# A minibinder for a Motiliproteus glutathione S-transferase N-terminal domain-containing protein

The surface covered by this binder spanned a helix, neighbouring strands with hydrophobic side chains, and a glycine-rich, acidic loop. It belonged to a glutathione S-transferase N-terminal domain-containing protein from Motiliproteus, and the sequence used may be one domain of that protein.

Target sequence: MKSVRRALGLGVSVLETLVPRNRKRTLKGLSLYHYPACPYCLRVRFAMHRLGVAVECRDIDRRRRWREQLEGEGGKVQVPCLRIAGGDGDVWLYESAAIVDYLQARAREEGR

Starting binder, 90 residues: QLPFPIGTPETGAKNLIIALALGDDRFLGAVLEEIAAEGMSREDVRRHAEEFMEEQFRQTGASEARRRRMRAKLRRAMRELARRQRRRRQ

Structure prediction before any mutation:
């Protein structure tokens, strides 16, 4: 009876946060620039929970250097933004829908 | 909030550019197969991919060498997509 007992003793809102079974997979080479209360950023974080993946998060309101990187290297101070490290240069992916679609595709490919 | 469509030409095109930038052939193959399986217009995918790629170049100050490499990669990827779409129609 692996994690079922823990889920049963909790309120509805906590039940919705459970991830299947065990560990989130950390996707390498990804950084999410965000701030916690941003509604579009929350959409991305919800998608990560649903997919069972983890991405390094960089809170632009907590650390000035994340905001500076987002502006100087990404080109604009806009969140959510996913920085994707690539061999042929980084990609700075703005817009929550595009970010979610990428994470879904990547998680599917890596979970094979 | 209303869900956005998944697998549109715009999001497919962005994933294509990401796959090319990563240099990850397995992921590139998966993206191309998804675009073909979803029946996305090749012309729409190319247009969105070029727009996204060129915007990335402007925003990040990409070198001319990187711009040439990525444009060449996109051209090759679009030819491969055409081949996959023809195979799926048979």
């Amino acid at each position: 009876m692996k994690s079922v007992r823990r889920a049963l003793g909790l309120g509805v809102s906590v039940l919705e946060t459970l991830v299947p079974r065990n560990r989130k997979r950390t996707l390498k080479g990804l950084s999410l620039y965000h701030y916690p209360a941003c509604p579009y950023c929350l959409r991305v974080r919800f998608a990560m929970h649903r997919l069972g993946v983890a991405v390094e998060c960089r809170d632009i309101d907590r650390r000035r250097r994340w905001r500076e990187q987002l502006e100087g290297e990404g080109g604009k101070v806009q969140v959510p933004c996913l920085r994707i490290a690539g061999g042929d240069g980084d990609v700075w992916l703005y817009e929550s829908a595009a970010i979610v679609d990428y994470l879904q595709a990547r998680a599917r490919e890596e979970g094979r | 909030q209303l869900p956005f469509p998944i697998g549109t030409p715009e999001t497919g095109a962005k994933n294509l550019i990401i796959a090319l930038a990563l240099g990850d052939d397995r992921f590139l193959g998966a993206v191309l197969e998804e675009i073909a399986a979803e029946g996305m217009s090749r012309e729409d995918v190319r247009r969105h991919a070029e727009e996204f790629m060129e915007e990335q170049f402007r925003q990040t100050g990409a070198s001319e060498a990187r711009r040439r490499r990525m444009r060449a990669k996109l051209r090759r990827a679009m030819r491969e997509l055409a081949r996959r779409q023809r195979r799926r129609r048979q």

All structures and binding effects below are model predictions, and experiments might show otherwise.

At the start, binder I18, F27 and F52 lay against largely hydrophobic parts of the target, Q56 hydrogen-bonded to a strand, and the binder's helix 4 met the acidic loop. This starting design was the first running best. Replacements always refer to binder residues.

## 1. I18S/F27D

I18S/F27D ranked far worse than the running best. Binder I18, in helix 1, had rested against target I84 and Y102, and F27, in helix 2, against target Y102, A105 and E109. The new design could not be placed confidently. Losing hydrophobic bulk, or putting an acid near E109, may have been responsible, but the replacements were not separated.

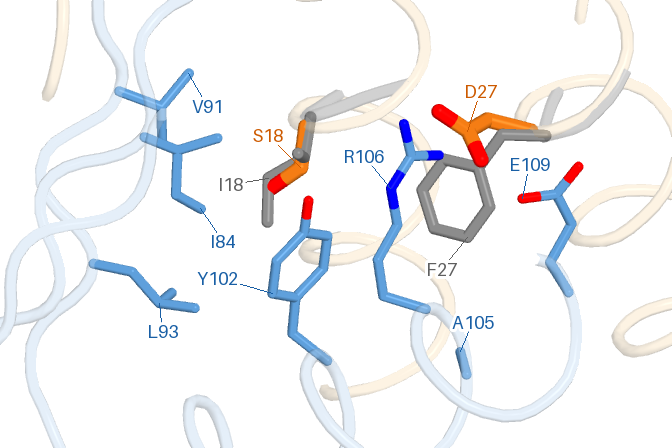
I18S/F27D laid onto the earlier pose, with old side chains gray, new ones orange, and target residues including I84, Y102 and E109 blue. Only one of the repeated predictions is pictured each time, with dashes for its possible hydrogen bonds; a bond that most other predictions lack is treated as absent in the text.

## 2. Q56N

Q56N gave a much poorer predicted binder. In helix 3, the glutamine had touched target V91 and hydrogen-bonded to the backbone of W92. Asparagine keeps the amide but is one carbon shorter, so it perhaps could not reach the strand. No reliable pose emerged to check this.

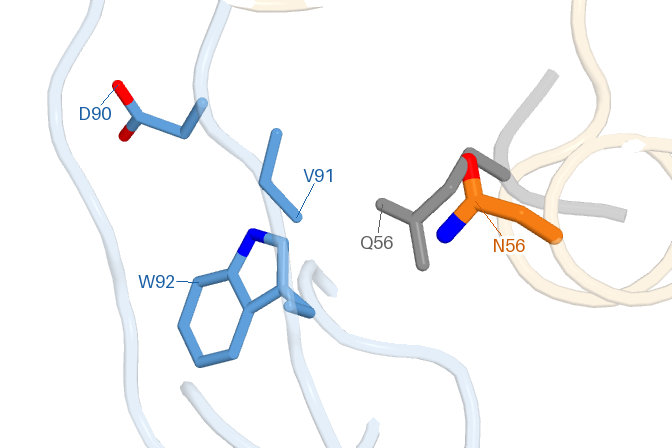
Q56N beside target D90, V91 and W92.

## 3. I18E/D24Y

With I18E/D24Y, the design ranked far worse and had no dependable placement. Binder D24, in a loop, had made no lasting target contact. Glutamate at 18 would bring a charge against target I84 and Y102, which is generally costly, but this pair could not assign the blame.

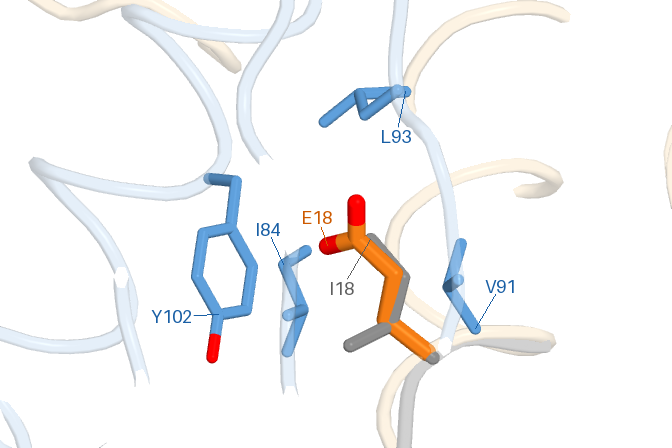
I18E superimposed on the earlier pose, near target I84, V91, L93 and Y102.

## 4. K73H

K73H ranked far worse. The lysine, in helix 4, had formed a salt bridge with target D88, whereas the new complex was uncertain. Histidine is shorter and mostly uncharged at neutral pH, so it was probably a poor partner for the aspartate.

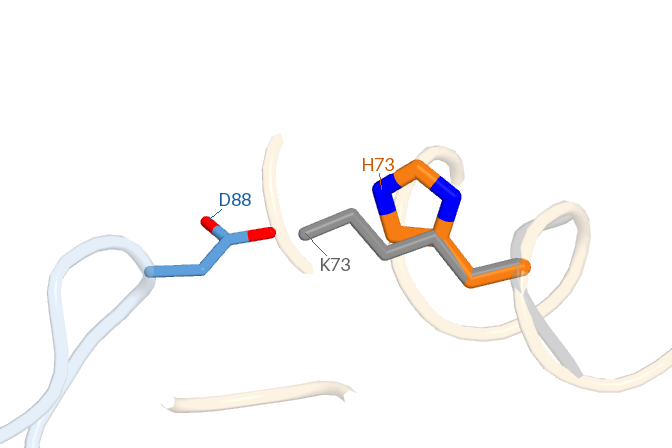
K73H laid onto the earlier pose beside target D88.

## 5. D24Y

D24Y alone made a far poorer predicted binder, with no trustworthy pose. Contacts did not explain this, since the aspartate had no steady target partner; it may have supported the binder's own loop. The result also meant that design 3 could not be blamed specifically on I18E.

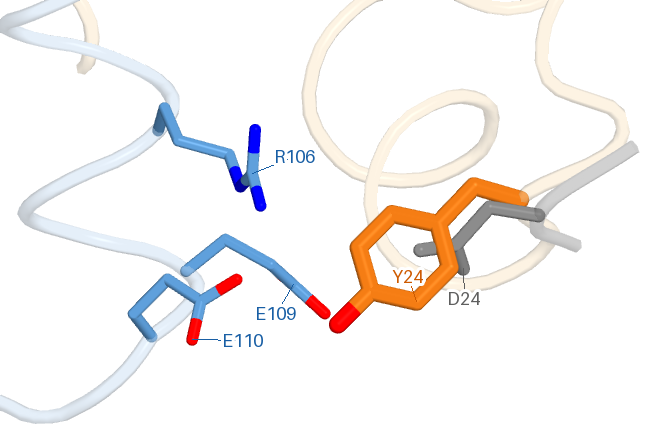
D24Y with target R106, E109 and E110.

## 6. L22Q/M40L

L22Q/M40L was a far better predicted binder and became the running best, carrying both replacements forward. Binder L22, in helix 1, had only grazed target I84 through G87 and Y102. Glutamine settled against I84 and hydrogen-bonded to target Y102 and R106, apparently suiting a spot where hydrophobic and polar groups meet. Loop position 40 had no steady contact before or after. Elsewhere, binder Q59 gained a hydrogen bond to the backbone of target G74.

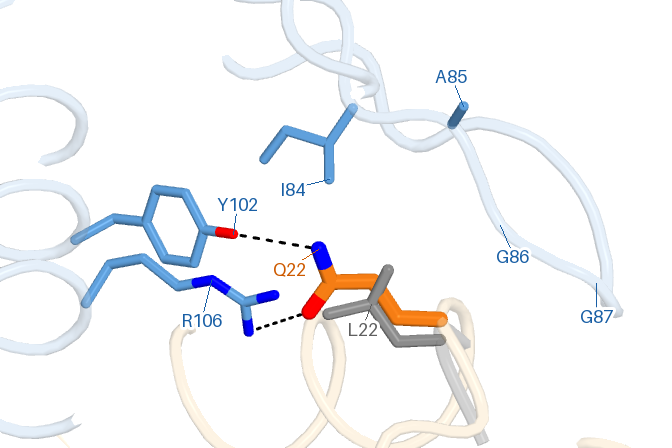
L22Q among target I84, G86, Y102 and R106.

## 7. R26E/F27W

R26E/F27W left the ranking about unchanged and was not kept. In helix 2, position 26 lost its contact with target E109. Tryptophan at 27 retained target A105, R106 and E109 but not Y102, suggesting that another large aromatic side chain could serve here, at least alongside R26E.

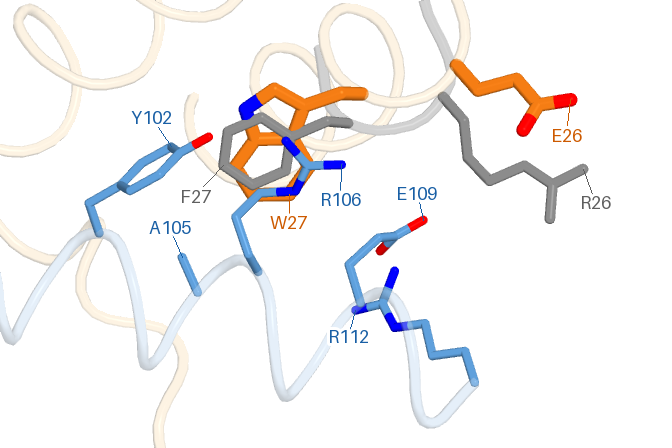
R26E/F27W near target Y102, A105, R106 and E109.

## 8. F52L

F52L ranked far worse. The phenylalanine, in helix 3, had covered target V91 and L93, while leucine made no steady contact, perhaps for lack of reach. New contacts from the binder's N-terminus did not compensate, and binder T11 lost its hold on target D101.

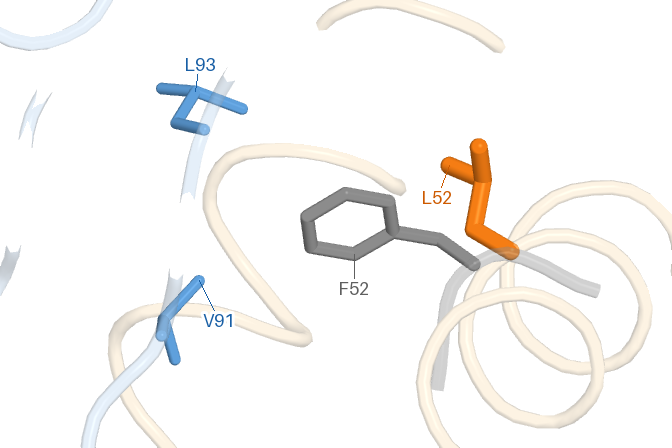
F52L opposite target V91 and L93.

## 9. I18W

I18W produced a much poorer predicted binder that could not be positioned with confidence. Isoleucine had fitted against target I84 and Y102. Tryptophan is also hydrophobic, but was probably too bulky for that space.

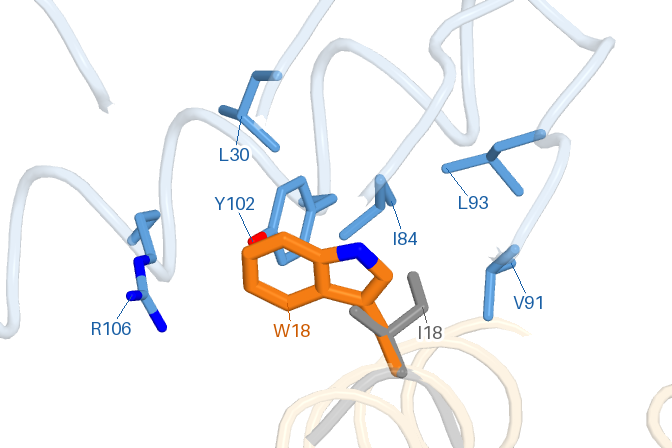
I18W overlaid on the earlier pose among target I84, V91, L93 and Y102.

## 10. T11K/Q56L

The T11K/Q56L design ranked worse. In helix 1, lysine exchanged threonine's hydrogen bond to target D101 for a salt bridge. Leucine at 56 still touched target V91, but its side chain could not hydrogen-bond to the W92 backbone. That loss would fit design 2, although either replacement could have contributed.

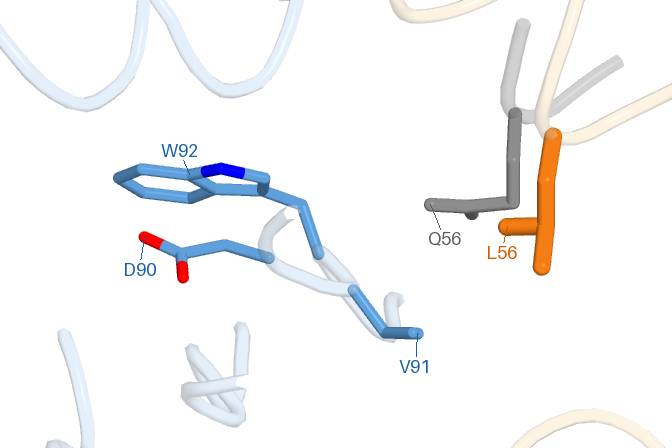
Q56L next to target D90, V91 and W92.

## 11. Q22L

Restoring leucine with Q22L ranked far worse. The hydrogen bonds to target Y102 and R106 disappeared, and contact with I84 became marginal. Because L40 remained, this design isolated position 22 and pointed to glutamine as the main source of the gain in design 6.

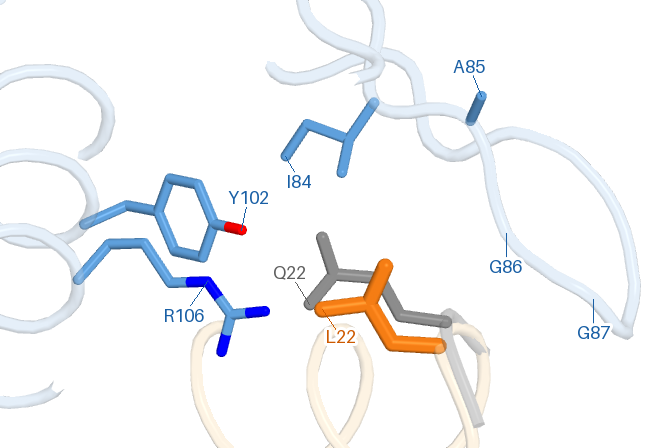
Q22L with target I84, G86, Y102 and R106.

## 12. P5K/F52V

P5K/F52V was a poorer predicted binder. Neither residue at loop position 5 engaged the target steadily. Valine at 52 lost target V91 and L93, as leucine had, making it the likelier cause, though its effect was not isolated.

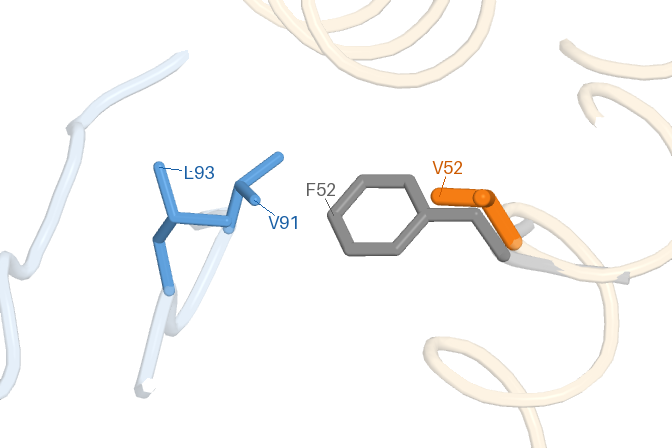
F52V facing target V91 and L93.

## 13. Q22I/R75E

Q22I/R75E ranked about level with the running best, which stayed in place. Isoleucine gave up glutamine's contacts with target I84, Y102 and R106 and leaned on G86 instead. Position 75, in helix 4, had no steady contact either way. The hydrogen bonds at 22 were therefore not indispensable: different packing, or an indirect effect of R75E, may have compensated.

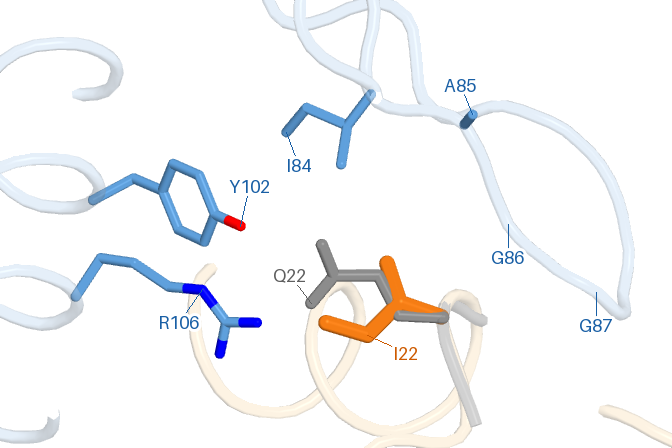
Q22I beside target I84, G86, Y102 and R106.

## 14. F52I

With F52I, predicted binding was far poorer. Contact with target V91 and L93 vanished, and binder T11 again let go of target D101. All three aliphatic substitutes had missed this patch, suggesting that it needed the reach and breadth of the ring.

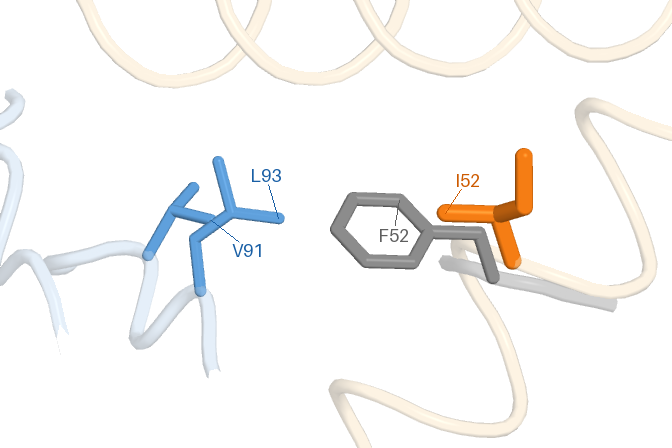
F52I with target V91 and L93.

## 15. Q59N

Q59N ranked better and was carried forward in the new running best. The shorter amide, in helix 3, lost the hydrogen bond to the target G74 backbone and only brushed E73 through G75. Meanwhile, binder L2 gained contacts with target L51 and R108, and binder P3 a backbone hydrogen bond to target Q104. These also appeared with F52I, so contacts alone did not explain the improvement.

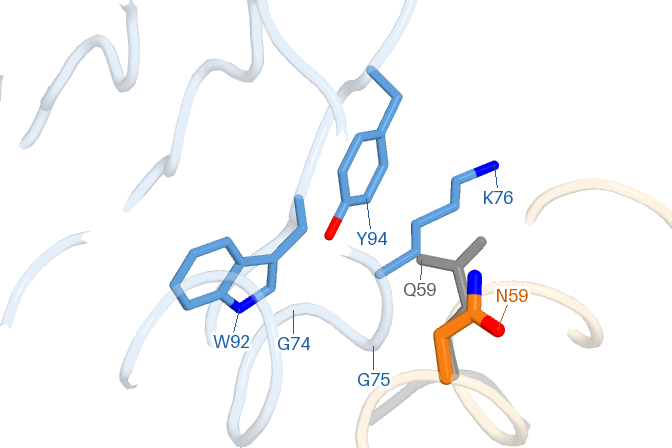
Q59N near target G74, G75, K76 and W92.

## 16. F27V

F27V gave a far poorer predicted binder. Phenylalanine had spanned target Y102, A105 and E109, whereas valine, probably too short, held none of them. The contacts made by binder L2 and P3 were lost too.

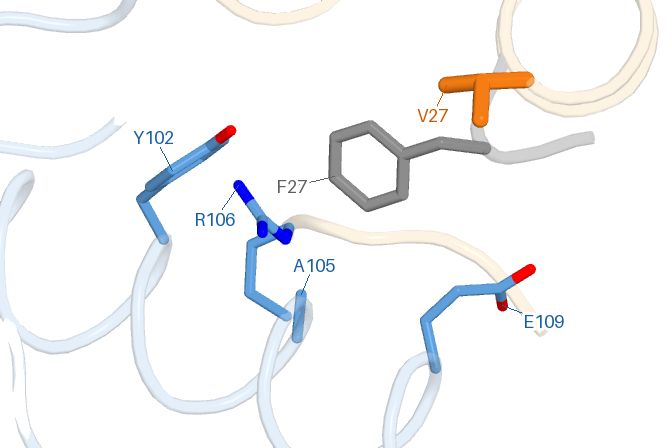
F27V opposite target Y102, A105, R106 and E109.

## 17. F4L

F4L made little difference to the ranking and was not adopted. In the N-terminal loop, phenylalanine had lain against target A105 and R108, while leucine found no steady partner. Binder L2 and P3 also detached, but K14 and I18 gained contact with target L93, and binder N15 with target D101, possibly offsetting the losses.

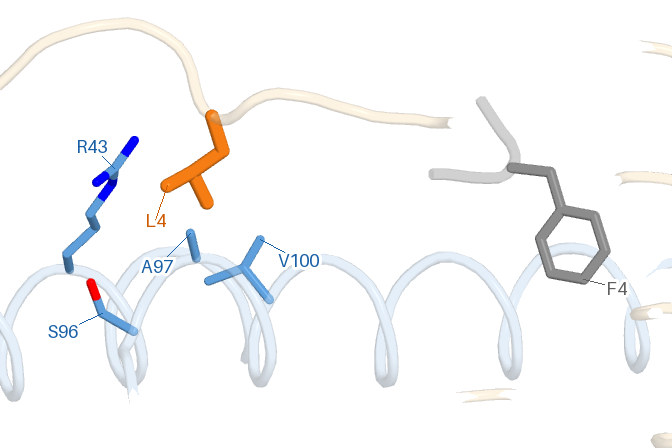
F4L, with the old binder laid onto the new pose, and target R43, S96, A97 and V100.

## What the predictions favored

The overall best was design 15, carrying L22Q/M40L/Q59N. It ranked far better than the start and had a confidently predicted interface.

Final binder: QLPFPIGTPETGAKNLIIALAQGDDRFLGAVLEEIAAEGLSREDVRRHAEEFMEEQFRNTGASEARRRRMRAKLRRAMRELARRQRRRRQ

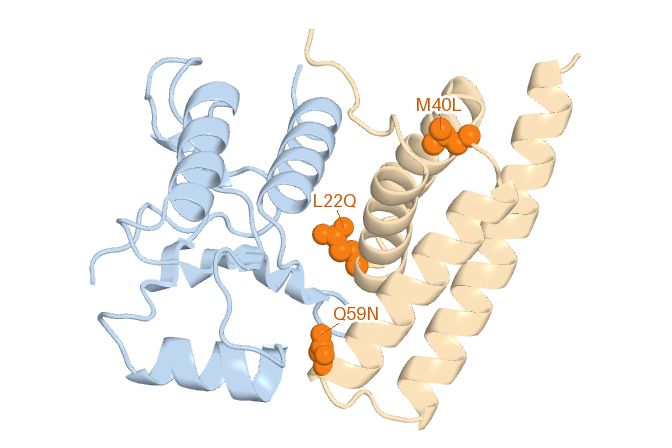
The whole final complex, with the target pale blue, the binder pale orange, and side chains that differ from the start as orange spheres.

The predictions favored aromatic side chains at two binder positions: 52, over target V91 and L93, and 27, along the target helix around A105. A medium-sized hydrophobic residue, isoleucine, suited position 18 against target I84 and Y102.

Around this core, they favored glutamine at binder 56 to reach the target W92 backbone, and lysine at 73, which joined binder R69 in pairing with target D88. Glutamine at 22 clearly outranked leucine, although isoleucine was tolerated alongside R75E. Asparagine was preferred to glutamine at 59.

The predictions argued against smaller aliphatic residues at 27 or 52, tryptophan at 18, a shorter amide at 56 and histidine at 73. They also disfavored tyrosine in place of binder D24, a reminder that a residue without steady target contacts can still matter.